Scientist: The target is a GmrSD restriction endonucleases N-terminal domain-containing protein from Gammaproteobacteria: MINLDEFKPPYEVYIDKSTIYHFLSLNNEGALNFDQPYQRAYEWETKEQQAFLNSLLAGHDIGKVAVSAHETNPHLINVVDGKQRLTTGLKFFAGELPFLHEGKEWFFNNPKHFSLPDQRELKKRTLTQAMLAYKSGKGVSLVDQVDYFERINYSGKPLPKEHFEKLQVLRTQIEA

The starting binder is a nanobody, numbered sequentially along its chain: EVQLVESGGGLVQAGGSLRLSCVASGIPSGLKLAAWYRQPPGNERDWVATISEGSSDYADSVKGRFTVSRDNAKNTLYLQMNSLEPEDTATYYCWDFMKLIWGQGTLVTVSS

Computed backbone of the complex, before any changes:
Amino acid sequence: MINLDEFKPPYEVYIDKSTIYHFLSLNNEGALNFDQPYQRAYEWETKEQQAFLNSLLAGHDIGKVAVSAHETNPHLINVVDGKQRLTTGLKFFAGELPFLHEGKEWFFNNPKHFSLPDQRELKKRTLTQAMLAYKSGKGVSLVDQVDYFERINYSGKPLPKEHFEKLQVLRTQIEA
Amino acid sequence: EVQLVESGGGLVQAGGSLRLSCVASGIPSGLKLAAWYRQPPGNERDWVATISEGSSDYADSVKGRFTVSRDNAKNTLYLQMNSLEPEDTATYYCWDFMKLIWGQGTLVTVSS
Repeated sequence: MINLDEFKPPYEVYIDKSTIYHFLSLNNEGALNFDQPYQRAYEWETKEQQAFLNSLLAGHDIGKVAVSAHETNPHLINVVDGKQRLTTGLKFFAGELPFLHEGKEWFFNNPKHFSLPDQRELKKRTLTQAMLAYKSGKGVSLVDQVDYFERINYSGKPLPKEHFEKLQVLRTQIEA
Repeated sequence: EVQLVESGGGLVQAGGSLRLSCVASGIPSGLKLAAWYRQPPGNERDWVATISEGSSDYADSVKGRFTVSRDNAKNTLYLQMNSLEPEDTATYYCWDFMKLIWGQGTLVTVSS
């Protein structure tokens, strides 16, 4: 007989909604850490970027972001998953990445492109937030962050072989 | 508008007691997973206590002296601090894990 407790990770996952604006505010305060060793570099190209922006403008589900308090610095929050989405959103809201539509470039910070009320509305778009924490409330360890990352990124399709191999080397280094 | 506001800090003699409050507004889910931290003068912010649904946990340095509790009807987190020592002197902060926000802090000074 299957014992479900054998499959439970040592951490809890708390699901809520948050606005993309809240994450923008955290980033402006220097509170977000995107550079955990299991993360890939920002690698979305125009196709992925524009698909994300289309969903953002439409008010469609823009996905999930997983976070955990930093292991030792209470002012930092690790972005465990969703780096590509958040980075794309940050670039758009900073006016660095335009939305491409009808052969034109549309920049968020230009009021002739997006009215001030629409700018306010777009900042309020919501995403699903997963908070990873131990029962003590402490941020989860790097090993457990890697465990979560692997679990959610392997559902449906395997990661590229090179990335999967990188994660396994990382696990060996952490566990050594 | 999401806010956490701490109160109840002040000057107290060693051996005394204080009760801190953290009132939350704009958090529809309530304070499901919340914590108290403290920052002694010139030091880093340290974890004090966490409360979740059905459990609480404490730093070793405060276990047995401090009690965290919650009043869901008032959206308020409490920290009862007994047998206070000078090393408990710090600014005490409320933290909500779900909304990733801090309160502004309330100063506790314990004189010898």

Where do they meet?

Colleague: The binder's CDR3 lies against target strands carrying Y14, D16, I77, Q129 and M131, beside helical H22 and L26. CDR2 faces the target's K135–G137 loop, and the framework meets target P74 and H75. All structures and effects on binding here are computed, not measured. Each variant is compared with the template, the best design so far.

Scientist: In CDR3, M98 rests on the target's Y14 and D16, while K99 forms a salt bridge with D16. Is the M98I, K99R variant predicted to be the better binder?

Colleague: No, predicted comparable, so the template stays. I98 keeps Y14 but leaves D16, and R99 preserves the salt bridge, which may explain the tie.

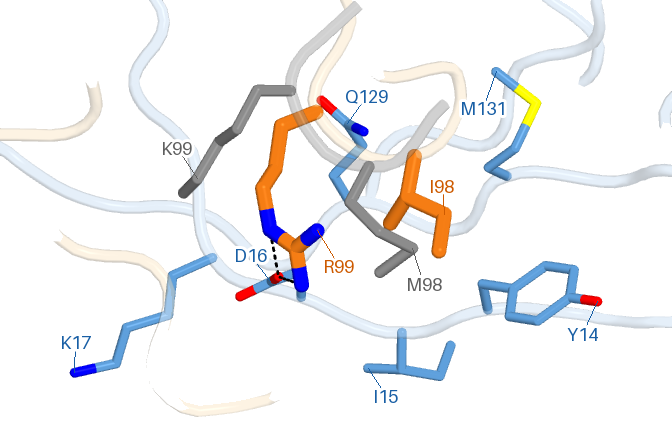
M98I and K99R near target Y14, D16 and Q129, with old side chains gray, new ones orange and target residues blue. These views use one predicted model apiece and draw its polar contacts as dashes; some don't hold up in repeat predictions, and the text doesn't count them.

Scientist: Neighbouring F97 lies against target M131 and G137. How would you classify binding with F97Q and M98I together?

Colleague: Increased, by prediction, making this the template. Q97 keeps M131 and hydrogen-bonds to the G137 backbone, while I98 retains methionine's contacts. An amide can pair with backbone where a phenyl ring cannot, a plausible reason, though neither change is isolated.

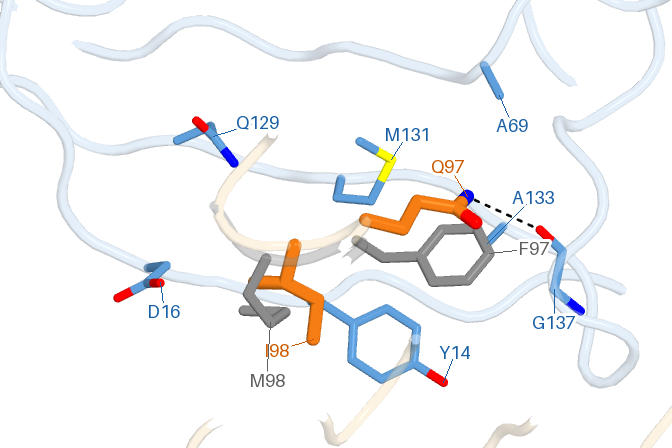
F97Q and M98I with target Y14, D16, M131 and G137.

Scientist: T50 in CDR2 touches target G137, and L100 in CDR3 nestles among target F23, L26, I77 and M131. What verdict would you give T50D with L100V?

Colleague: Very unfavourable; predicted binding falls sharply. D50 finds no lasting partner, and V100 loses F23 and M131. Valine may underfill this hydrophobic pocket, and the new charge could also cost something.

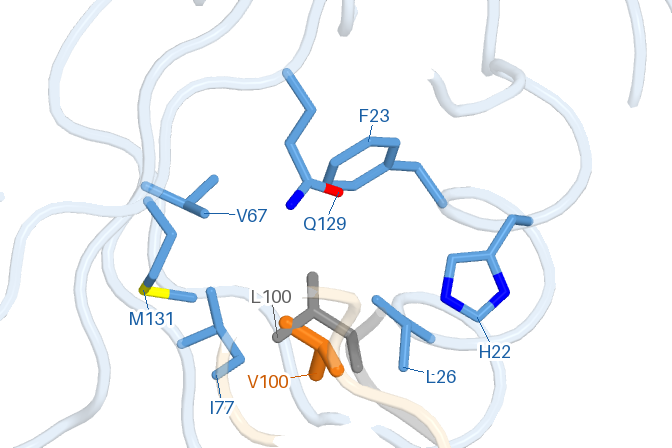
L100V among target F23, L26, I77 and M131.

Scientist: E53 in CDR2 has no stable contact with the target. Does E53R strengthen binding?

Colleague: No, predicted binding stays about the same, and E53 remains. Arginine forms a salt bridge with target E12, but at the rim, competition from water may cancel the benefit.

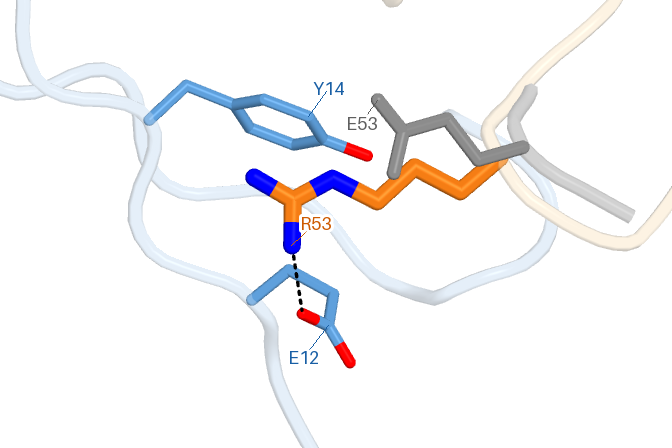
E53R beside target E12 and Y14.

Scientist: I98 sits against target Y14 and D16, its backbone hydrogen-bonded to Q129. Does I98L weaken or strengthen the association?

Colleague: Neither, in the prediction, so isoleucine stays. Leucine reproduces those contacts, suggesting that either branching pattern suits this surface.

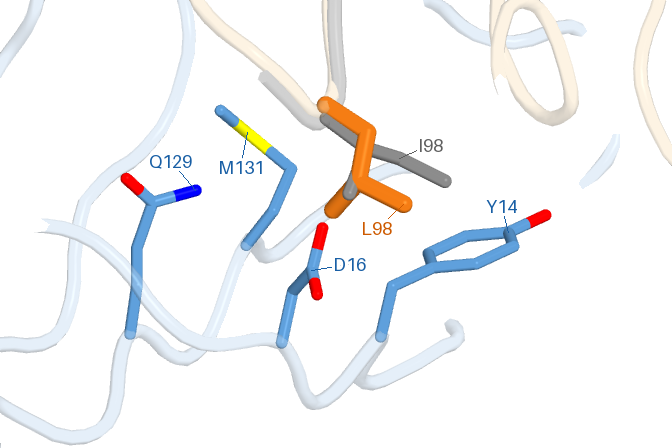
I98L with target Y14, D16 and Q129.

Scientist: Take that same I98, and T50 against target G137. In which direction does T50G with I98K push binding?

Colleague: Steeply downward, as modelled. G50 only grazes target S136. K98 keeps isoleucine's contacts and adds a hydrogen bond to the target's I15 backbone, so its contacts don't explain the drop. Removing the side chain at 50 or partly burying a charge at 98 could be responsible.

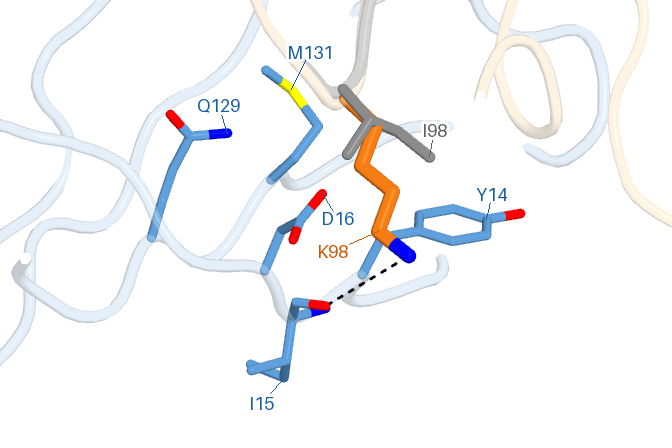
I98K with target Y14, I15 and D16.

Scientist: P28 in CDR1 makes no regular contact, while L100 fills its pocket and bonds through its backbone to target H22. Is P28I with L100F predicted to bind better?

Colleague: No, predicted worse. I28 merely brushes target D16. F100 reaches target V67 and A69 but loses F23 and the H22 bond, and the binder's Q97 leaves M131. The ring may be too bulky to sit as leucine does, though P28I could contribute.

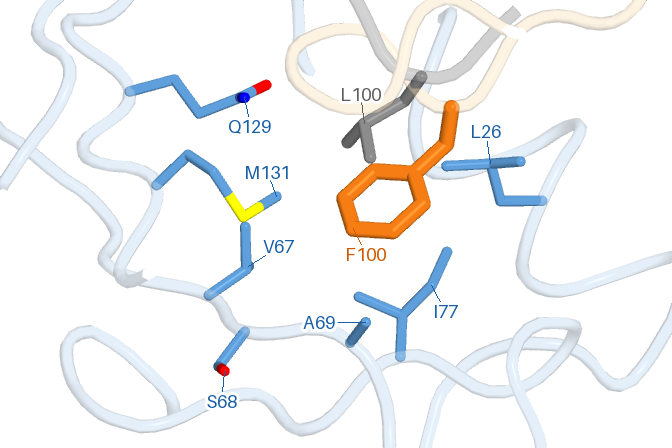
L100F among target L26, V67, A69, I77 and M131.

Scientist: S55 in CDR2 hydrogen-bonds to the target's K135 backbone, and K99 pairs with target D16. How do you classify S55L with K99S?

Colleague: Predicted binding is unchanged, and the template stands. L55 leans on target S136, while S99 loses the salt bridge and only skims the surface. That bridge may be dispensable, or new contacts from the binder's L33, Y37 and S52 may compensate.

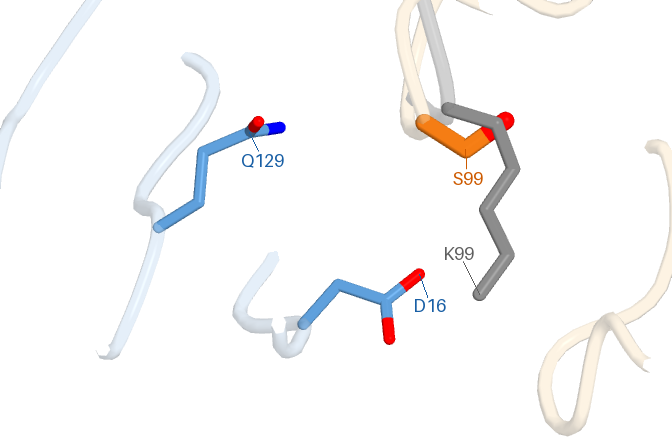
K99S near target D16 and Q129.

Scientist: I98 covers target Y14 and D16, and L100 occupies the pocket by L26. What is the verdict on I98R with L100V?

Colleague: Strongly unfavourable, by prediction. The variant has no reliable modelled placement, so there are no contacts to interpret. Adding charge at 98 while shrinking 100 might undermine two anchors at once.

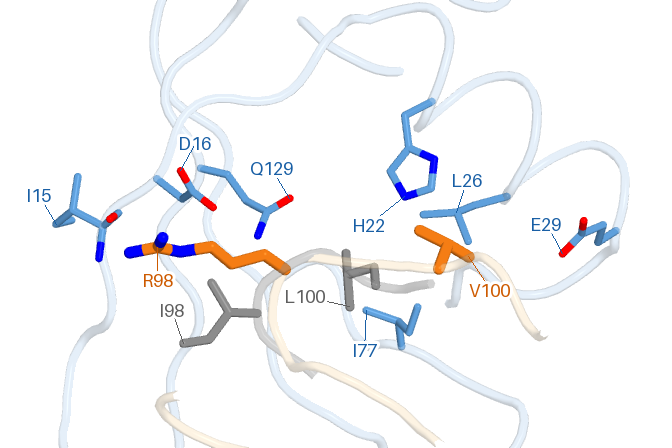
I98R and L100V laid onto the template's pose, near target D16, H22, L26 and I77.

Scientist: S52 in CDR2 hydrogen-bonds to the target's K135 backbone, and I98 still touches Y14 and D16. Does S52M with I98T strengthen binding?

Colleague: No, it is predicted to get much weaker. M52 lies along target K135 and S136 without that bond, T98 loses D16, and the binder's K99 loses its backbone bond to H22. Threonine may offer too little nonpolar surface, or methionine may crowd the loop.

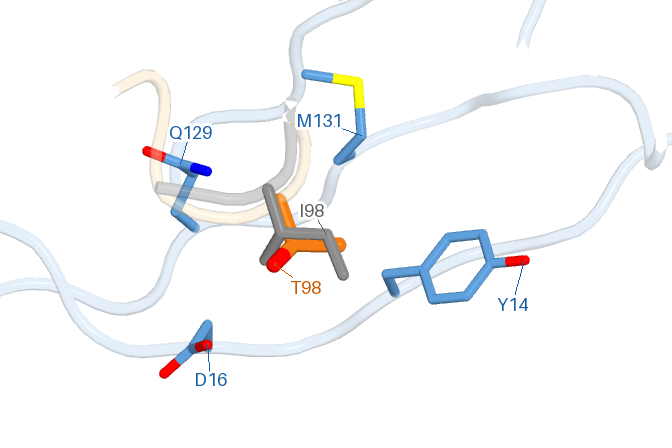
I98T with target Y14, D16 and Q129.

Scientist: D57 in CDR2 scarcely reaches target S136 and K138, while L100 contacts F23, L26, I77 and M131. Does D57T with L100I weaken or strengthen the association?

Colleague: It is predicted to strengthen it, and both changes enter the template. T57 settles against target S136, and the binder's T50 gains a hydrogen bond to that residue's backbone. I100 loses F23 but keeps the others and the H22 bond. The gain may come from a closer CDR2 fit while the pocket stays filled.

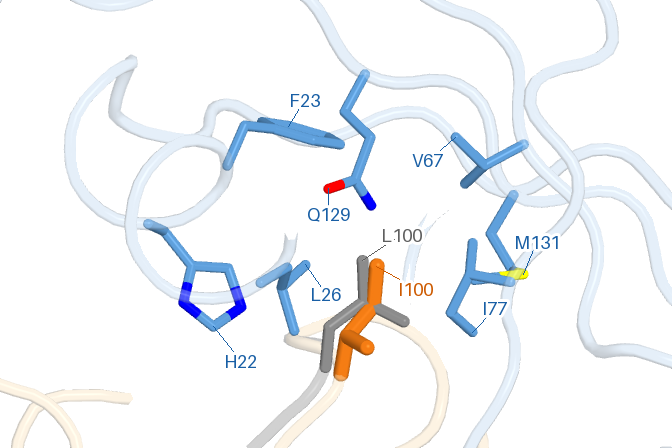
L100I among target H22, F23, L26, I77 and M131.

Scientist: T50 now bonds to the target's S136 backbone, and Q97 to that of G137 while touching M131. Which way does T50L with Q97L push binding?

Colleague: Far downward, in the prediction. L50 touches G137, and L97 hardly meets M131 or G137. Leucine side chains cannot hydrogen-bond, so both links vanish, probably leaving the loop's backbone poorly satisfied.

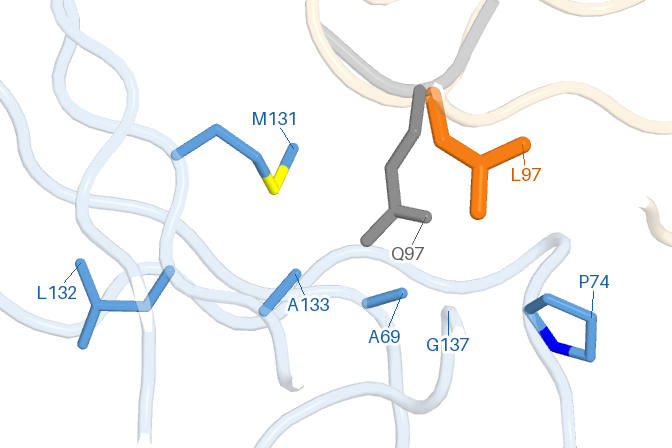
Q97L near target M131, A133 and G137.

Scientist: In this template, S52 lightly touches target Y14 and K135, while Q97 spans M131 and G137. Is S52A with Q97N predicted to be the better binder?

Colleague: No, predicted worse. A52 just brushes K135. N97 keeps the G137 bond but loses M131, so glutamine's extra carbon may let it serve both. Losing the serine hydroxyl could matter too.

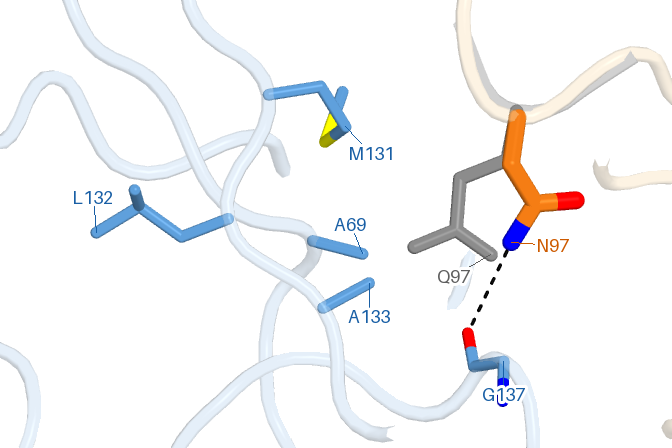
Q97N near target M131 and G137.

Scientist: K32 in CDR1 has no consistent partner, and T50 bonds to target S136. How would you classify K32R with T50H?

Colleague: Predicted binding is increased, and this becomes the template. R32 hydrogen-bonds to the target's I15 backbone and forms a salt bridge with D16. H50 rests on G137 and bonds to its backbone, while the binder's S55 bonds to K135's. Both new side chains seem to suit exposed backbone, but their shares can't be separated.

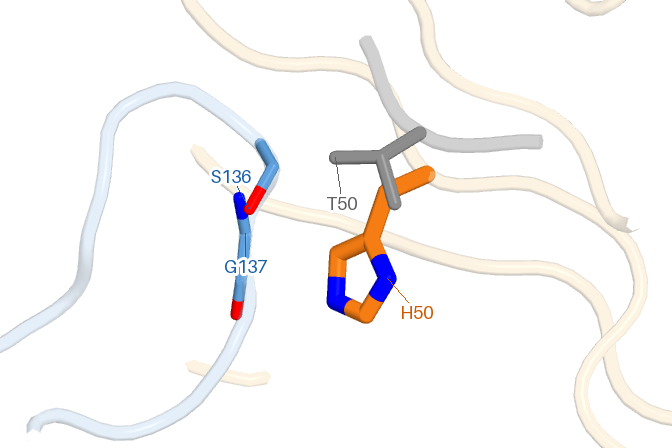
T50H beside target S136 and G137.

Scientist: With those in place, S52 hydrogen-bonds to the target's K135 backbone. What verdict does S52T get?

Colleague: Favourable; predicted binding goes up, so it joins the template. Yet T52 trades that bond for glancing contacts with target Y14 and K135–G137, and the binder's R32 loses its salt bridge. The contacts don't explain the gain; perhaps the added methyl steadies CDR2.

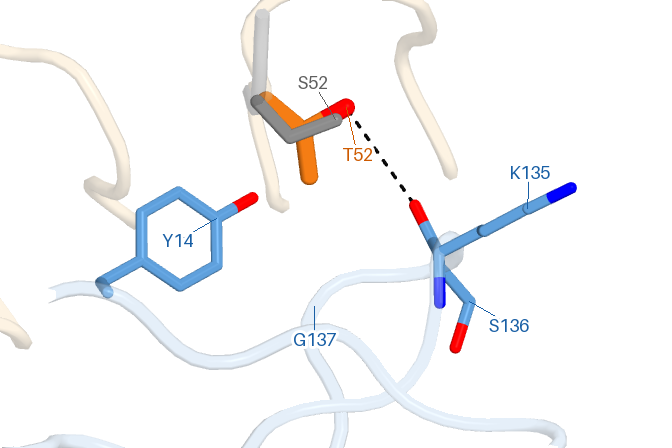
S52T with target Y14, K135, S136 and G137.

Scientist: S29 in CDR1 grazes target D16, and I98 rests on Y14 and D16 with its backbone bonded to Q129. Does S29R with I98P strengthen binding?

Colleague: No, it is predicted to be far weaker, with no trustworthy bound arrangement. Proline lacks a backbone NH and restricts the chain, so it may disrupt the pairing with Q129, though S29R cannot be excluded.

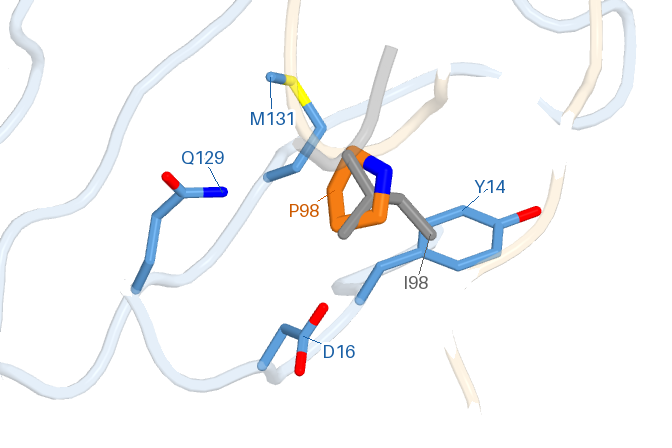
I98P laid onto the template's pose, near target Y14, D16 and Q129.

Scientist: Which design comes out best overall?

Colleague: The one carrying K32R, T50H, S52T, D57T, F97Q, M98I and L100I. It is predicted to bind far better than the start, with a confidently modelled interface.

Its sequence is: EVQLVESGGGLVQAGGSLRLSCVASGIPSGLRLAAWYRQPPGNERDWVAHITEGSSTYADSVKGRFTVSRDNAKNTLYLQMNSLEPEDTATYYCWDQIKIIWGQGTLVTVSS

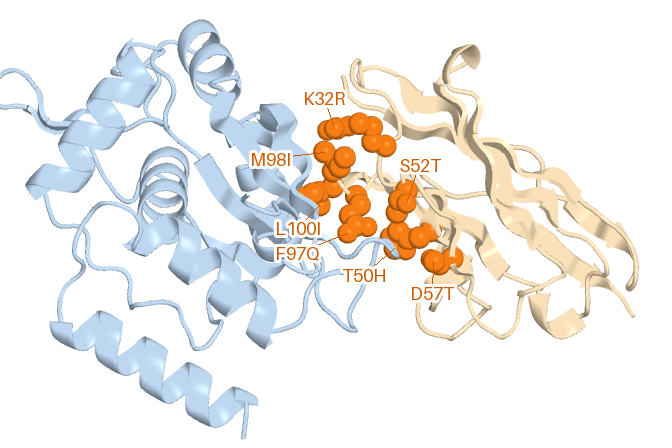
The final complex, with the target pale blue, the binder pale orange and side chains that differ from the start as orange spheres.

Scientist: So what does this target want from a binder?

Colleague: The predictions favor a CDR3 anchored by medium-sized aliphatic side chains: isoleucine or leucine at 98 against target Y14, and at 100 among L26, I77 and M131, with backbone bonds to Q129 and H22. At 97 they favor glutamine, which reaches both M131 and the G137 backbone.

Along the target's K135–G137 loop they favor polar side chains: histidine or threonine at binder position 50, and threonine at 52 and 57. Arginine at 32 can engage the target's I15 backbone, while salt bridges from 53 or 99 bring no clear predicted advantage.

They disfavor variants with valine or phenylalanine at 100, with lysine, arginine, threonine or proline at 98, with leucine or asparagine at 97, with aspartate, glycine or leucine at 50, and with methionine or alanine at 52. Each of those appears alongside a second change, so these are cautions drawn from pairs.